# Substitutions in a nanobody against gamma-glutamylcyclotransferase

The target is a gamma-glutamylcyclotransferase from Bacillota: MRYYFAYGSNMNLEQMARRCPDAEAVGRCVLKDYRLAFRGNRTGWGVASILPEPGKEVQGLLWKITPKCEKSLDFYEGYPNLYGKKEVTVRTKTGEQANVAVYQLH

The starting nanobody, numbered sequentially along its chain: QVQLVESGGGLVQAGGSLRLSCAASGSISSFKAMGWYRQAPGKQRELVAAINFVGQLMYADSVKGRFTLSRDNAKNTVYLQMNSLKPEDTAVYYCNVERPGDYWGQGTQVTVSS

Co-folded model of the target and the binder:
């Protein structure tokens, strides 16, 4: 199991259950010193990302995921072609959680 | 806004083959993902195969090596070649397109007799 921070479409519980049946929603959390950003694409639909910005924060959902779940998420995020993946620390109700995976546009 | 036209289902004996197709139309120019799910009576809908916008493929373990998904990029059409069919493959097969939101076909029945 590892932790994953969702700030876009995977905050939708129904969609996440379909993509990652074994994932467990932990709860809402905050990623500090980042801001939410949107990029257009040639298809006319935007893609969400995060950008470093001191003093800002991004609201999201913390998940516990299996290796099979991560493989599915990599597929839907177009990793490694569209999104990269990195580890962050998020703030939850009970404190900080380190080693949290997040997808970020290149 | 996206219309999905499915075809190719039917009745086939175990060990046989079928080819499903799904053409997307309407205002769509590309998709996050496109593919097939299936639902047998009394079961939840499950992923069979999908292709994402960069051309990567994903298959359910139960169909890997037997089913092949392909895409005609010019037509926004996906094909599911189903070989070595088993009675356990009997289900309604749904075409799915993901973009902001989900789009589903009406479903096509595949029945595999022993």
């Amino acid at each position: 199991m590892r932790y994953y921070f969702a700030y876009g479409s995977n905050m939708n519980l129904e969609q996440m259950a379909r993509r990652c049946p074994d994932a467990e929603a932990v709860g809402r959390c905050v990623l500090k010193d980042y801001r939410l950003a949107f990029r257009g694409n040639r298809t006319g639909w935007g893609v969400a990302s995060i950008l470093p910005e001191p003093g800002k924060e991004v609201q999201g959902l913390l998940w516990k995921i299996t290796p099979k779940c991560e493989k599915s998420l990599d597929f839907y995020e177009g990793y490694p072609n569209l999104y990269g993946k990195k580890e962050v620390t998020v703030r939850t109700k009970t404190g900080e959680q380190a080693n949290v995976a997040v997808y970020q546009l290149h | 806004q996206v219309q999905l036209v499915e075809s190719g289902g039917g009745l086939v004996q175990a060990g046989g083959s079928l080819r499903l197709s799904c053409a997307a139309s309407g205002s769509i120019s590309s998709f996050k993902a496109m593919g097939w799910y299936r639902q047998a009576p009394g079961k939840q809908r499950e992923l069979v195969a999908a292709i994402n916008f960069v051309g990567q493929l994903m298959y359910a373990d139960s169909v890997k090596g037997r089913f092949t998904l392909s895409r005609d990029n010019a037509k926004n059409t996906v094909y599911l070649q189903m070989n070595s069919l088993k009675p356990e493959d009997t289900a309604v097969y749904y075409c799915n397109v993901e973009r902001p939101g989900d789009y589903w076909g009406q479903g096509t029945q595949v029945t595999v007799s022993s």

Every structure and every effect on binding described here is a computed prediction, not a measurement.

## Step 1: F53Y/M58N

F53Y/M58N is predicted to be unfavorable for binding relative to the parent, meaning the best design so far, here the starting nanobody. Both substitutions sit in CDR2. F53 rests against the target's G78 and L82, while tyrosine keeps only L82. M58 lies across the target's helical S72, F75 and Y76, while the shorter, polar asparagine reaches only F75. Either loss of packing could be responsible, and neither substitution is kept.

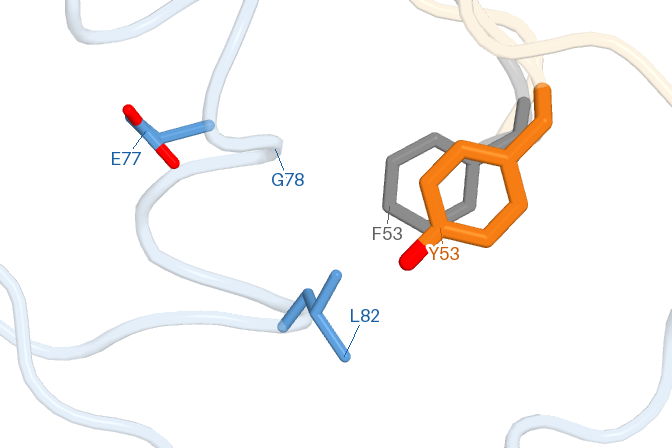
F53Y near target residues E77, G78 and L82, with the old side chain in gray, the new one in orange and the target in blue. Throughout, dashed lines are the polar contacts of just the one model drawn; some don't hold up in repeat predictions, and the text doesn't count them.

## Step 2: S30R/V54L

The predicted outcome for S30R/V54L, compared with the parent, is a gain. In CDR1, S30 sits against the target's T43, whereas arginine only grazes T43, G44 and W45. In CDR2, leucine keeps the contact V54 makes with the target's N81 and also reaches G78. That extra reach is a plausible source of the gain, though the pair cannot be separated. Both substitutions carry forward.

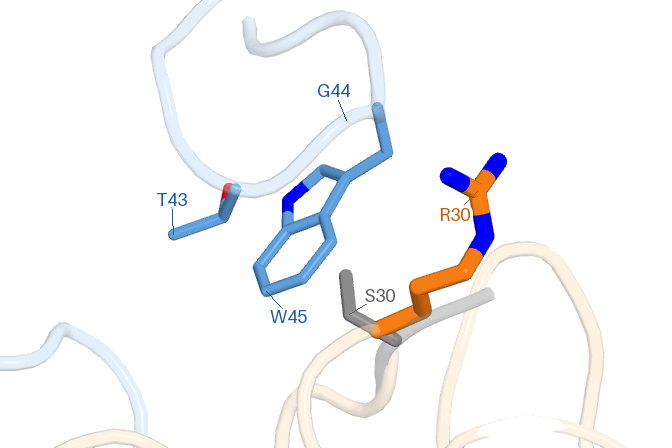
S30R beside target residues T43, G44 and W45.

## Step 3: L57M

As a variant of the parent, L57M is predicted to bind the target about equally well. This CDR2 position only brushes the target's F75 with either side chain, so exchanging one hydrophobic residue for another probably has little to act on. The parent keeps L57.

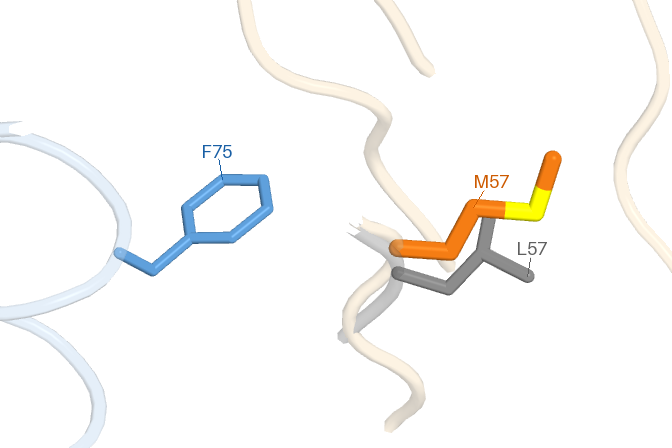
L57M next to the target's F75.

## Step 4: S29G/F53Y

For S29G/F53Y, the computed verdict is unfavorable. Position 29 in CDR1 makes no lasting contact with the target as serine or glycine. F53 in this parent touches the target's T43, W45, G78 and L82, and tyrosine again retains only L82. The added hydroxyl may be awkward in this largely nonpolar site, although glycine could also loosen CDR1. The parent stays.

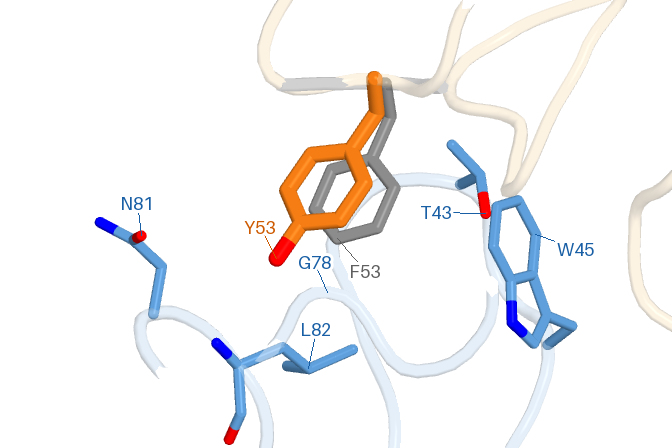
F53Y among target residues T43, W45, G78, N81 and L82.

## Step 5: F53W

With F53W built into the binder, the target is expected to find it an essentially unchanged partner. Tryptophan holds on to the target's T43, G78 and L82 but gives up W45. A larger aromatic side chain seems to be tolerated here without offering an advantage, so F53 remains.

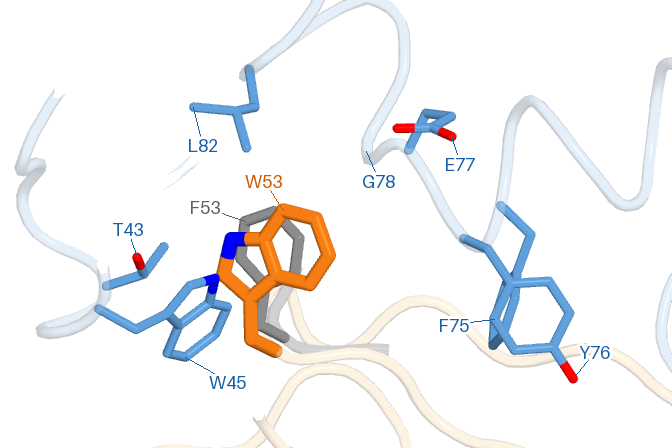
F53W with target residues T43, W45, F75, Y76, G78 and L82.

## Step 6: R99Y/P100R

Compared with the parent, the binder carrying R99Y/P100R shows a gain in predicted affinity. In CDR3, R99 has no stable contact, while tyrosine lies against the target's W45 and hydrogen bonds to the backbone of T43. Arginine at 100 preserves proline's contact with W45 and adds both packing and a backbone hydrogen bond at the target's G44.

Elsewhere, the binder's R30 gains a backbone hydrogen bond to W45, though its K32 now sits near the like-charged target R19. Glycine offers no side chain to grip, so reaching this loop's backbone while covering its tryptophan may explain the gain. The pair joins the parent.

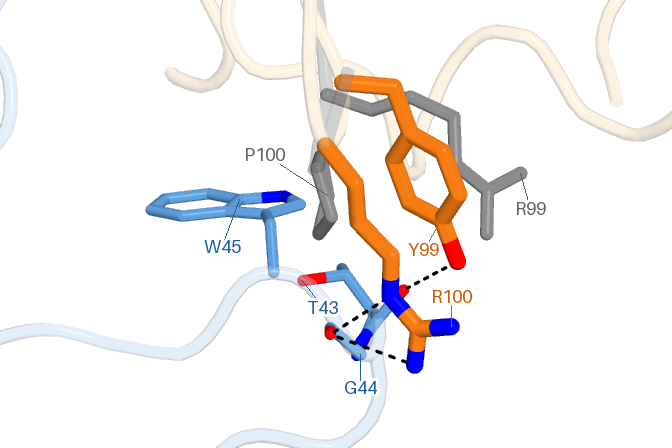
R99Y and P100R alongside target residues T43, G44 and W45.

## Step 7: N52R

N52R is predicted to be strongly unfavorable. In CDR2, N52 nestles against the target's F75 and hydrogen bonds to its backbone. With arginine, the binder cannot be placed reliably on the target, so there are no new contacts to interpret. A long, charged side chain probably cannot fit where the compact amide does. N52 stays.

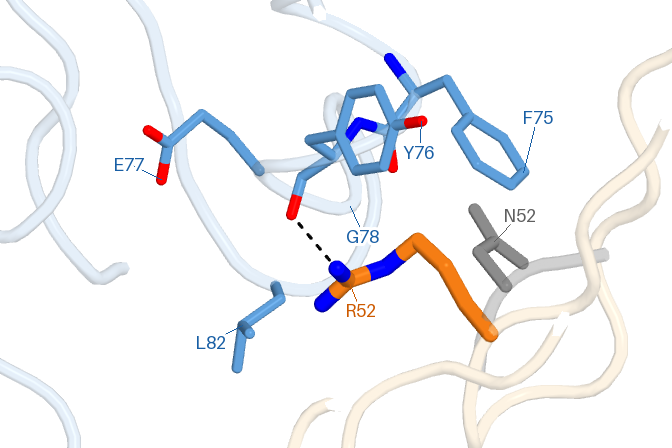
N52R with target residues F75, Y76, E77, G78 and L82.

## Step 8: D102V

The modelled outcome for D102V, against the parent, is a gain. D102 in CDR3 forms a salt bridge with the target's R18, which valine only skims. However, the binder's E98 regains the salt bridge to R18 that it had in the starting design, while the binder's Q56 loses contact with the target's F75.

Perhaps the neighboring acids compete for the same arginine and E98 is the better partner, though the contacts alone do not settle this. V102 carries forward.

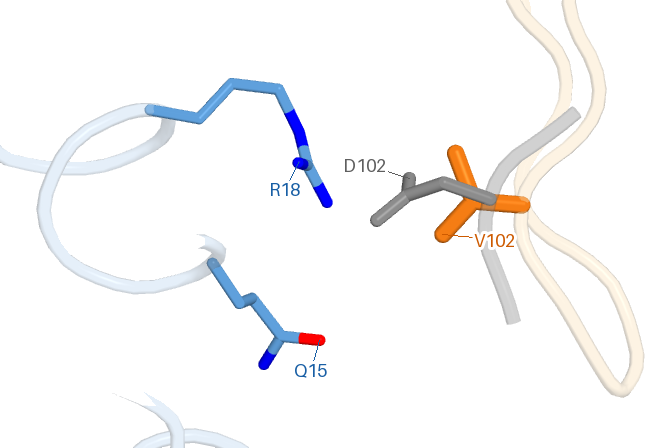
D102V near target residues Q15 and R18.

## Step 9: K32W/Y99L

The K32W/Y99L variant is predicted to be about as effective a binder as the parent. Tryptophan at 32 in CDR1 removes the positive charge near the target's R19, keeps W45, and adds contacts with V47 and L82 and a hydrogen bond to the Y76 backbone. Leucine at 99 still meets W45, and the binder's R30 now leans on it too.

Against that, the binder's framework D61 loses its salt bridge with the target's K68, and R100 loses its hydrogen bond to the G44 backbone. Gains and losses may simply cancel. The parent is unchanged.

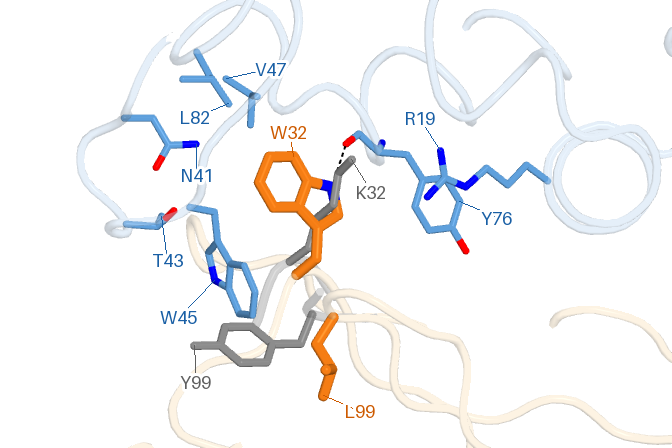
K32W and Y99L with target residues R19, T43, W45, V47, Y76 and L82.

## Step 10: F53L

Looking at F53L, the predicted verdict is unfavorable. Phenylalanine spans the target's W45, G78 and L82, but leucine reaches only W45. The salt bridges from the binder's D61 and E98 to the target's K68 and R18 also disappear. Since this substitution comes alone, it suggests that hydrophobicity is not enough and the site needs the breadth of an aromatic ring. F53 is retained.

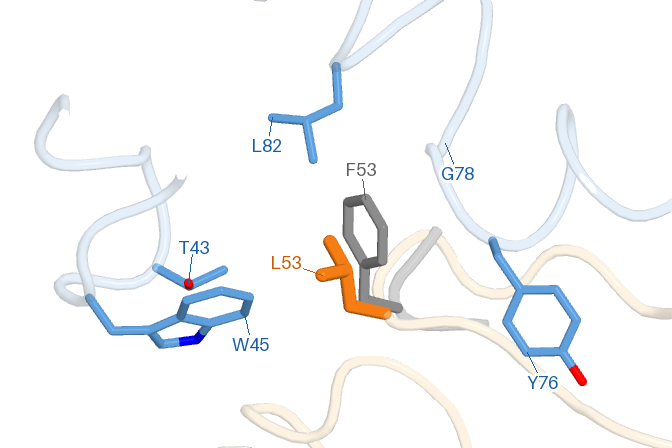
F53L among target residues T43, W45, Y76, G78 and L82.

## Step 11: R30S/Y99L

If R30S/Y99L is introduced, the target is expected to find the binder a looser partner. Returning to serine trades R30's backbone hydrogen bond with the target's W45 for contact with T43 and a hydrogen bond to its backbone. Leucine at 99 this time makes no persistent contact, where tyrosine lies against W45. Both substitutions loosen the hold on that tryptophan, which may explain the loss. Neither is kept.

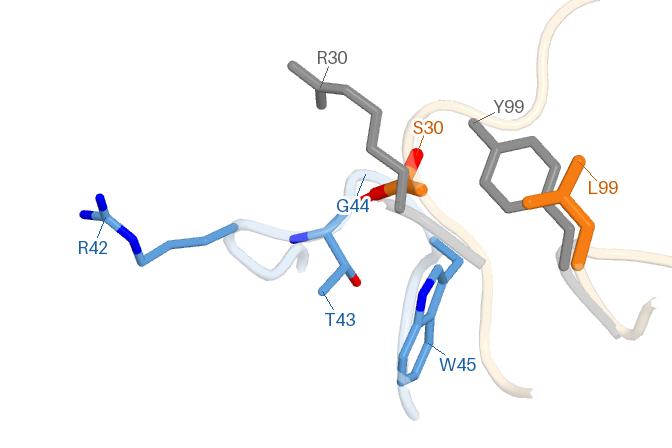
R30S and Y99L beside target residues R42, T43, G44 and W45.

## Step 12: N52Q

In comparison to the parent, the binder carrying N52Q shows a large loss of predicted affinity. The local contacts do not explain it, since glutamine still touches the target's F75 and hydrogen bonds to its backbone. Farther away, the binder's D61 loses the target's K68, and its E98 loses R18 and Y76. The extra methylene may preserve the hydrogen bond only by shifting the whole binder. The parent keeps N52.

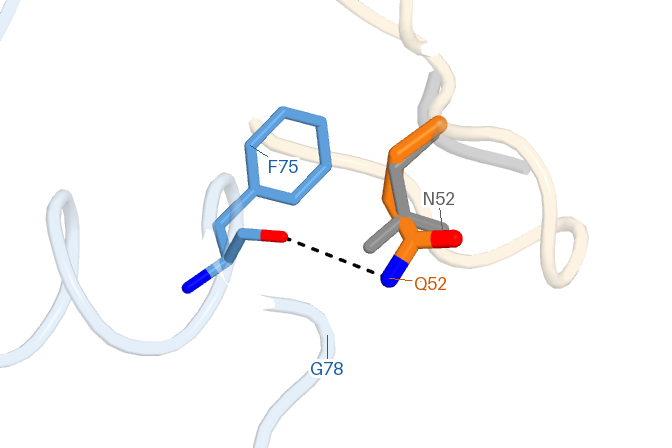
N52Q next to target residues F75 and G78.

## Step 13: A50G/F53M

A50G/F53M is computed to be unfavorable. Without the A50 methyl group, this CDR2 position only just reaches the target's F75. Methionine at 53 contacts the target's T43 and W45 but leaves G78 and L82.

The surroundings rearrange as well. The binder's E46 gains a salt bridge to the target's K68, and its L47 and Q56 meet F75 and G78, respectively. Meanwhile the binder's L54 slips off N81 and its M58 off S72 and Y76. The new contacts apparently do not compensate, and both substitutions are dropped.

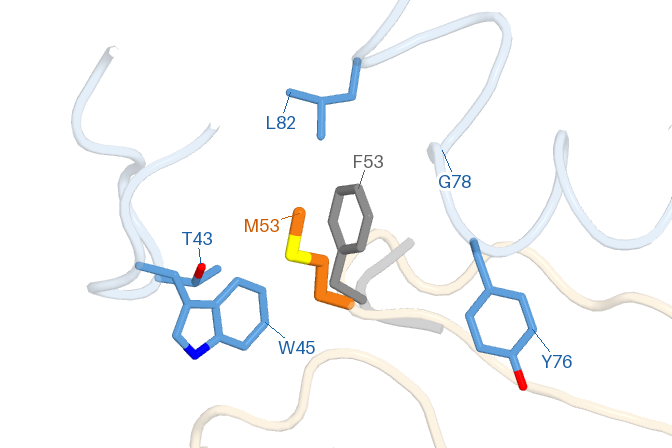
F53M with target residues T43, W45, Y76, G78 and L82.

## Step 14: Y99L/R100E

The predicted outcome for Y99L/R100E, relative to the parent, is a loss. Neither new CDR3 side chain stays in contact with the target, so both positions release W45 and the hydrogen bond to the G44 backbone goes. The binder's D61 and E98 also lose the target's K68 and Y76, respectively. Glutamate cannot donate a side-chain hydrogen bond as arginine can, but its share of the loss is not isolated. The parent stands.

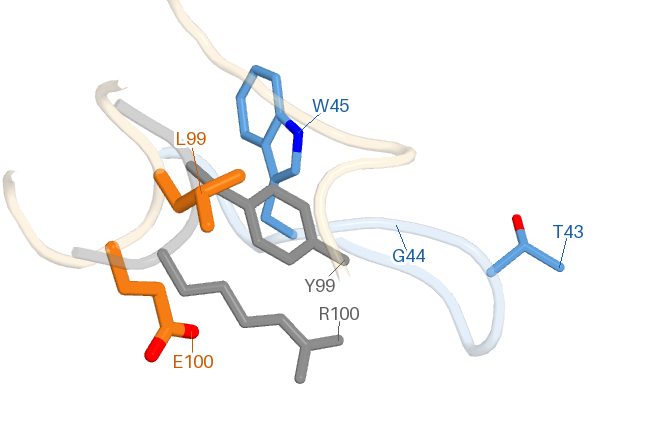
Y99L and R100E near target residues T43, G44 and W45.

## Step 15: F53K/V102Q

As a variant of the parent, F53K/V102Q is predicted to be a much weaker binder. Lysine holds none of F53's contacts with the target's W45, G78 and L82, and glutamine at 102 only grazes the target's Q15 and R18. The binder's K32 also loses W45, and its E98 loses R18 and Y76. Placing a charge in the aromatic site is the likelier cause, though the pair leaves this unproven. Neither substitution carries forward.

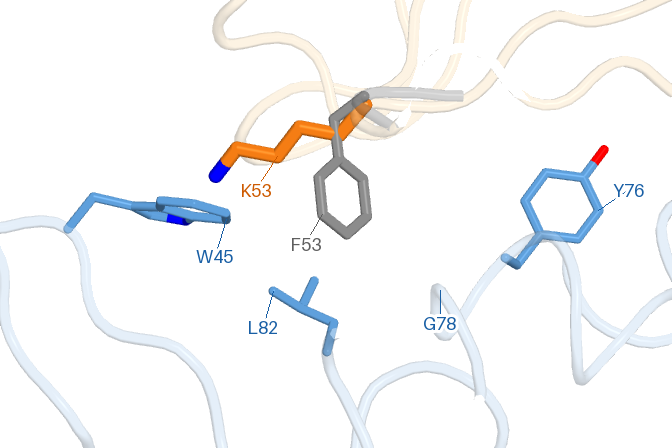
F53K with target residues W45, Y76, G78 and L82.

## Step 16: K32S/N52P

For K32S/N52P, the computed verdict is strongly unfavorable. In the parent, K32 lies against the target's W45 near R19, and N52 bonds to the F75 backbone. The variant yields no dependable binding arrangement. Proline lacks asparagine's amide and constrains the loop, which fits the other losses at 52, but serine may contribute too. The parent stays.

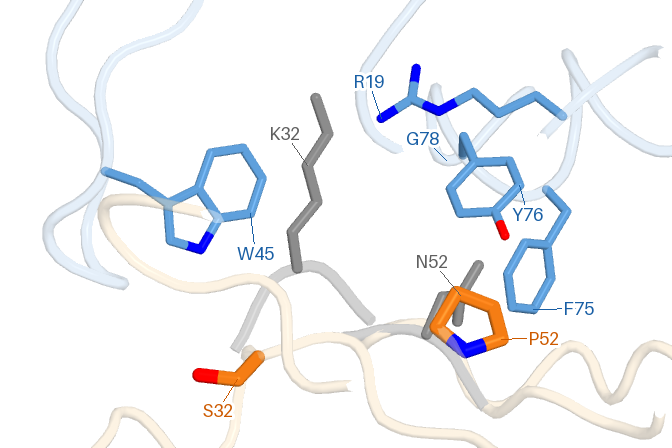
K32S and N52P laid onto the parent's pose, with target residues R19, W45, F75, Y76 and G78.

## The resulting design

The best design overall comes from step 8 and carries S30R/V54L/R99Y/P100R/D102V. It is predicted to bind far better than the starting nanobody, with moderate confidence in the modelled interface.

Its sequence is: QVQLVESGGGLVQAGGSLRLSCAASGSISRFKAMGWYRQAPGKQRELVAAINFLGQLMYADSVKGRFTLSRDNAKNTVYLQMNSLKPEDTAVYYCNVEYRGVYWGQGTQVTVSS

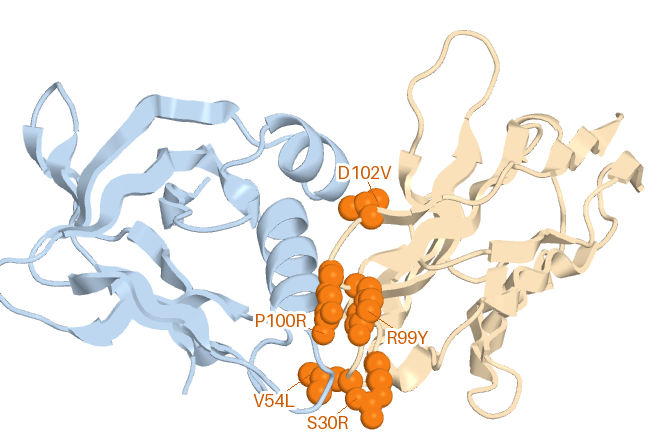
The whole final complex, with the target in pale blue, the binder in pale orange and the side chains that differ from the start as orange spheres.

## What this target wants

The predictions favor a CDR2 closely fitted around the target's F75. Binder position 52 wants asparagine, with even glutamine faring far worse. Position 53 wants phenylalanine or tryptophan reaching toward the target's G78 and L82. The small A50 and the hydrophobic L54 and M58 complete this surface, though none is varied alone.

At the target's T43 to W45 loop, the favored designs combine packing with hydrogen bonds to the backbone, using the binder's R30, aromatic Y99 and hydrogen-bond donor R100. The support for these comes from paired substitutions. On the target's helices, the binder's E98 pairs with R18 and R19, and D61 with K68. The framework's Y37 and W104 rest against R18, with Y37 also hydrogen bonding to Y76. At binder position 102, valine is favored over a second acid.

The predictions argue against lengthening residue 52 or putting leucine at 53. More tentatively, they disfavor proline at 52, tyrosine, methionine or lysine at 53, and combinations that pull CDR3 away from the target's W45.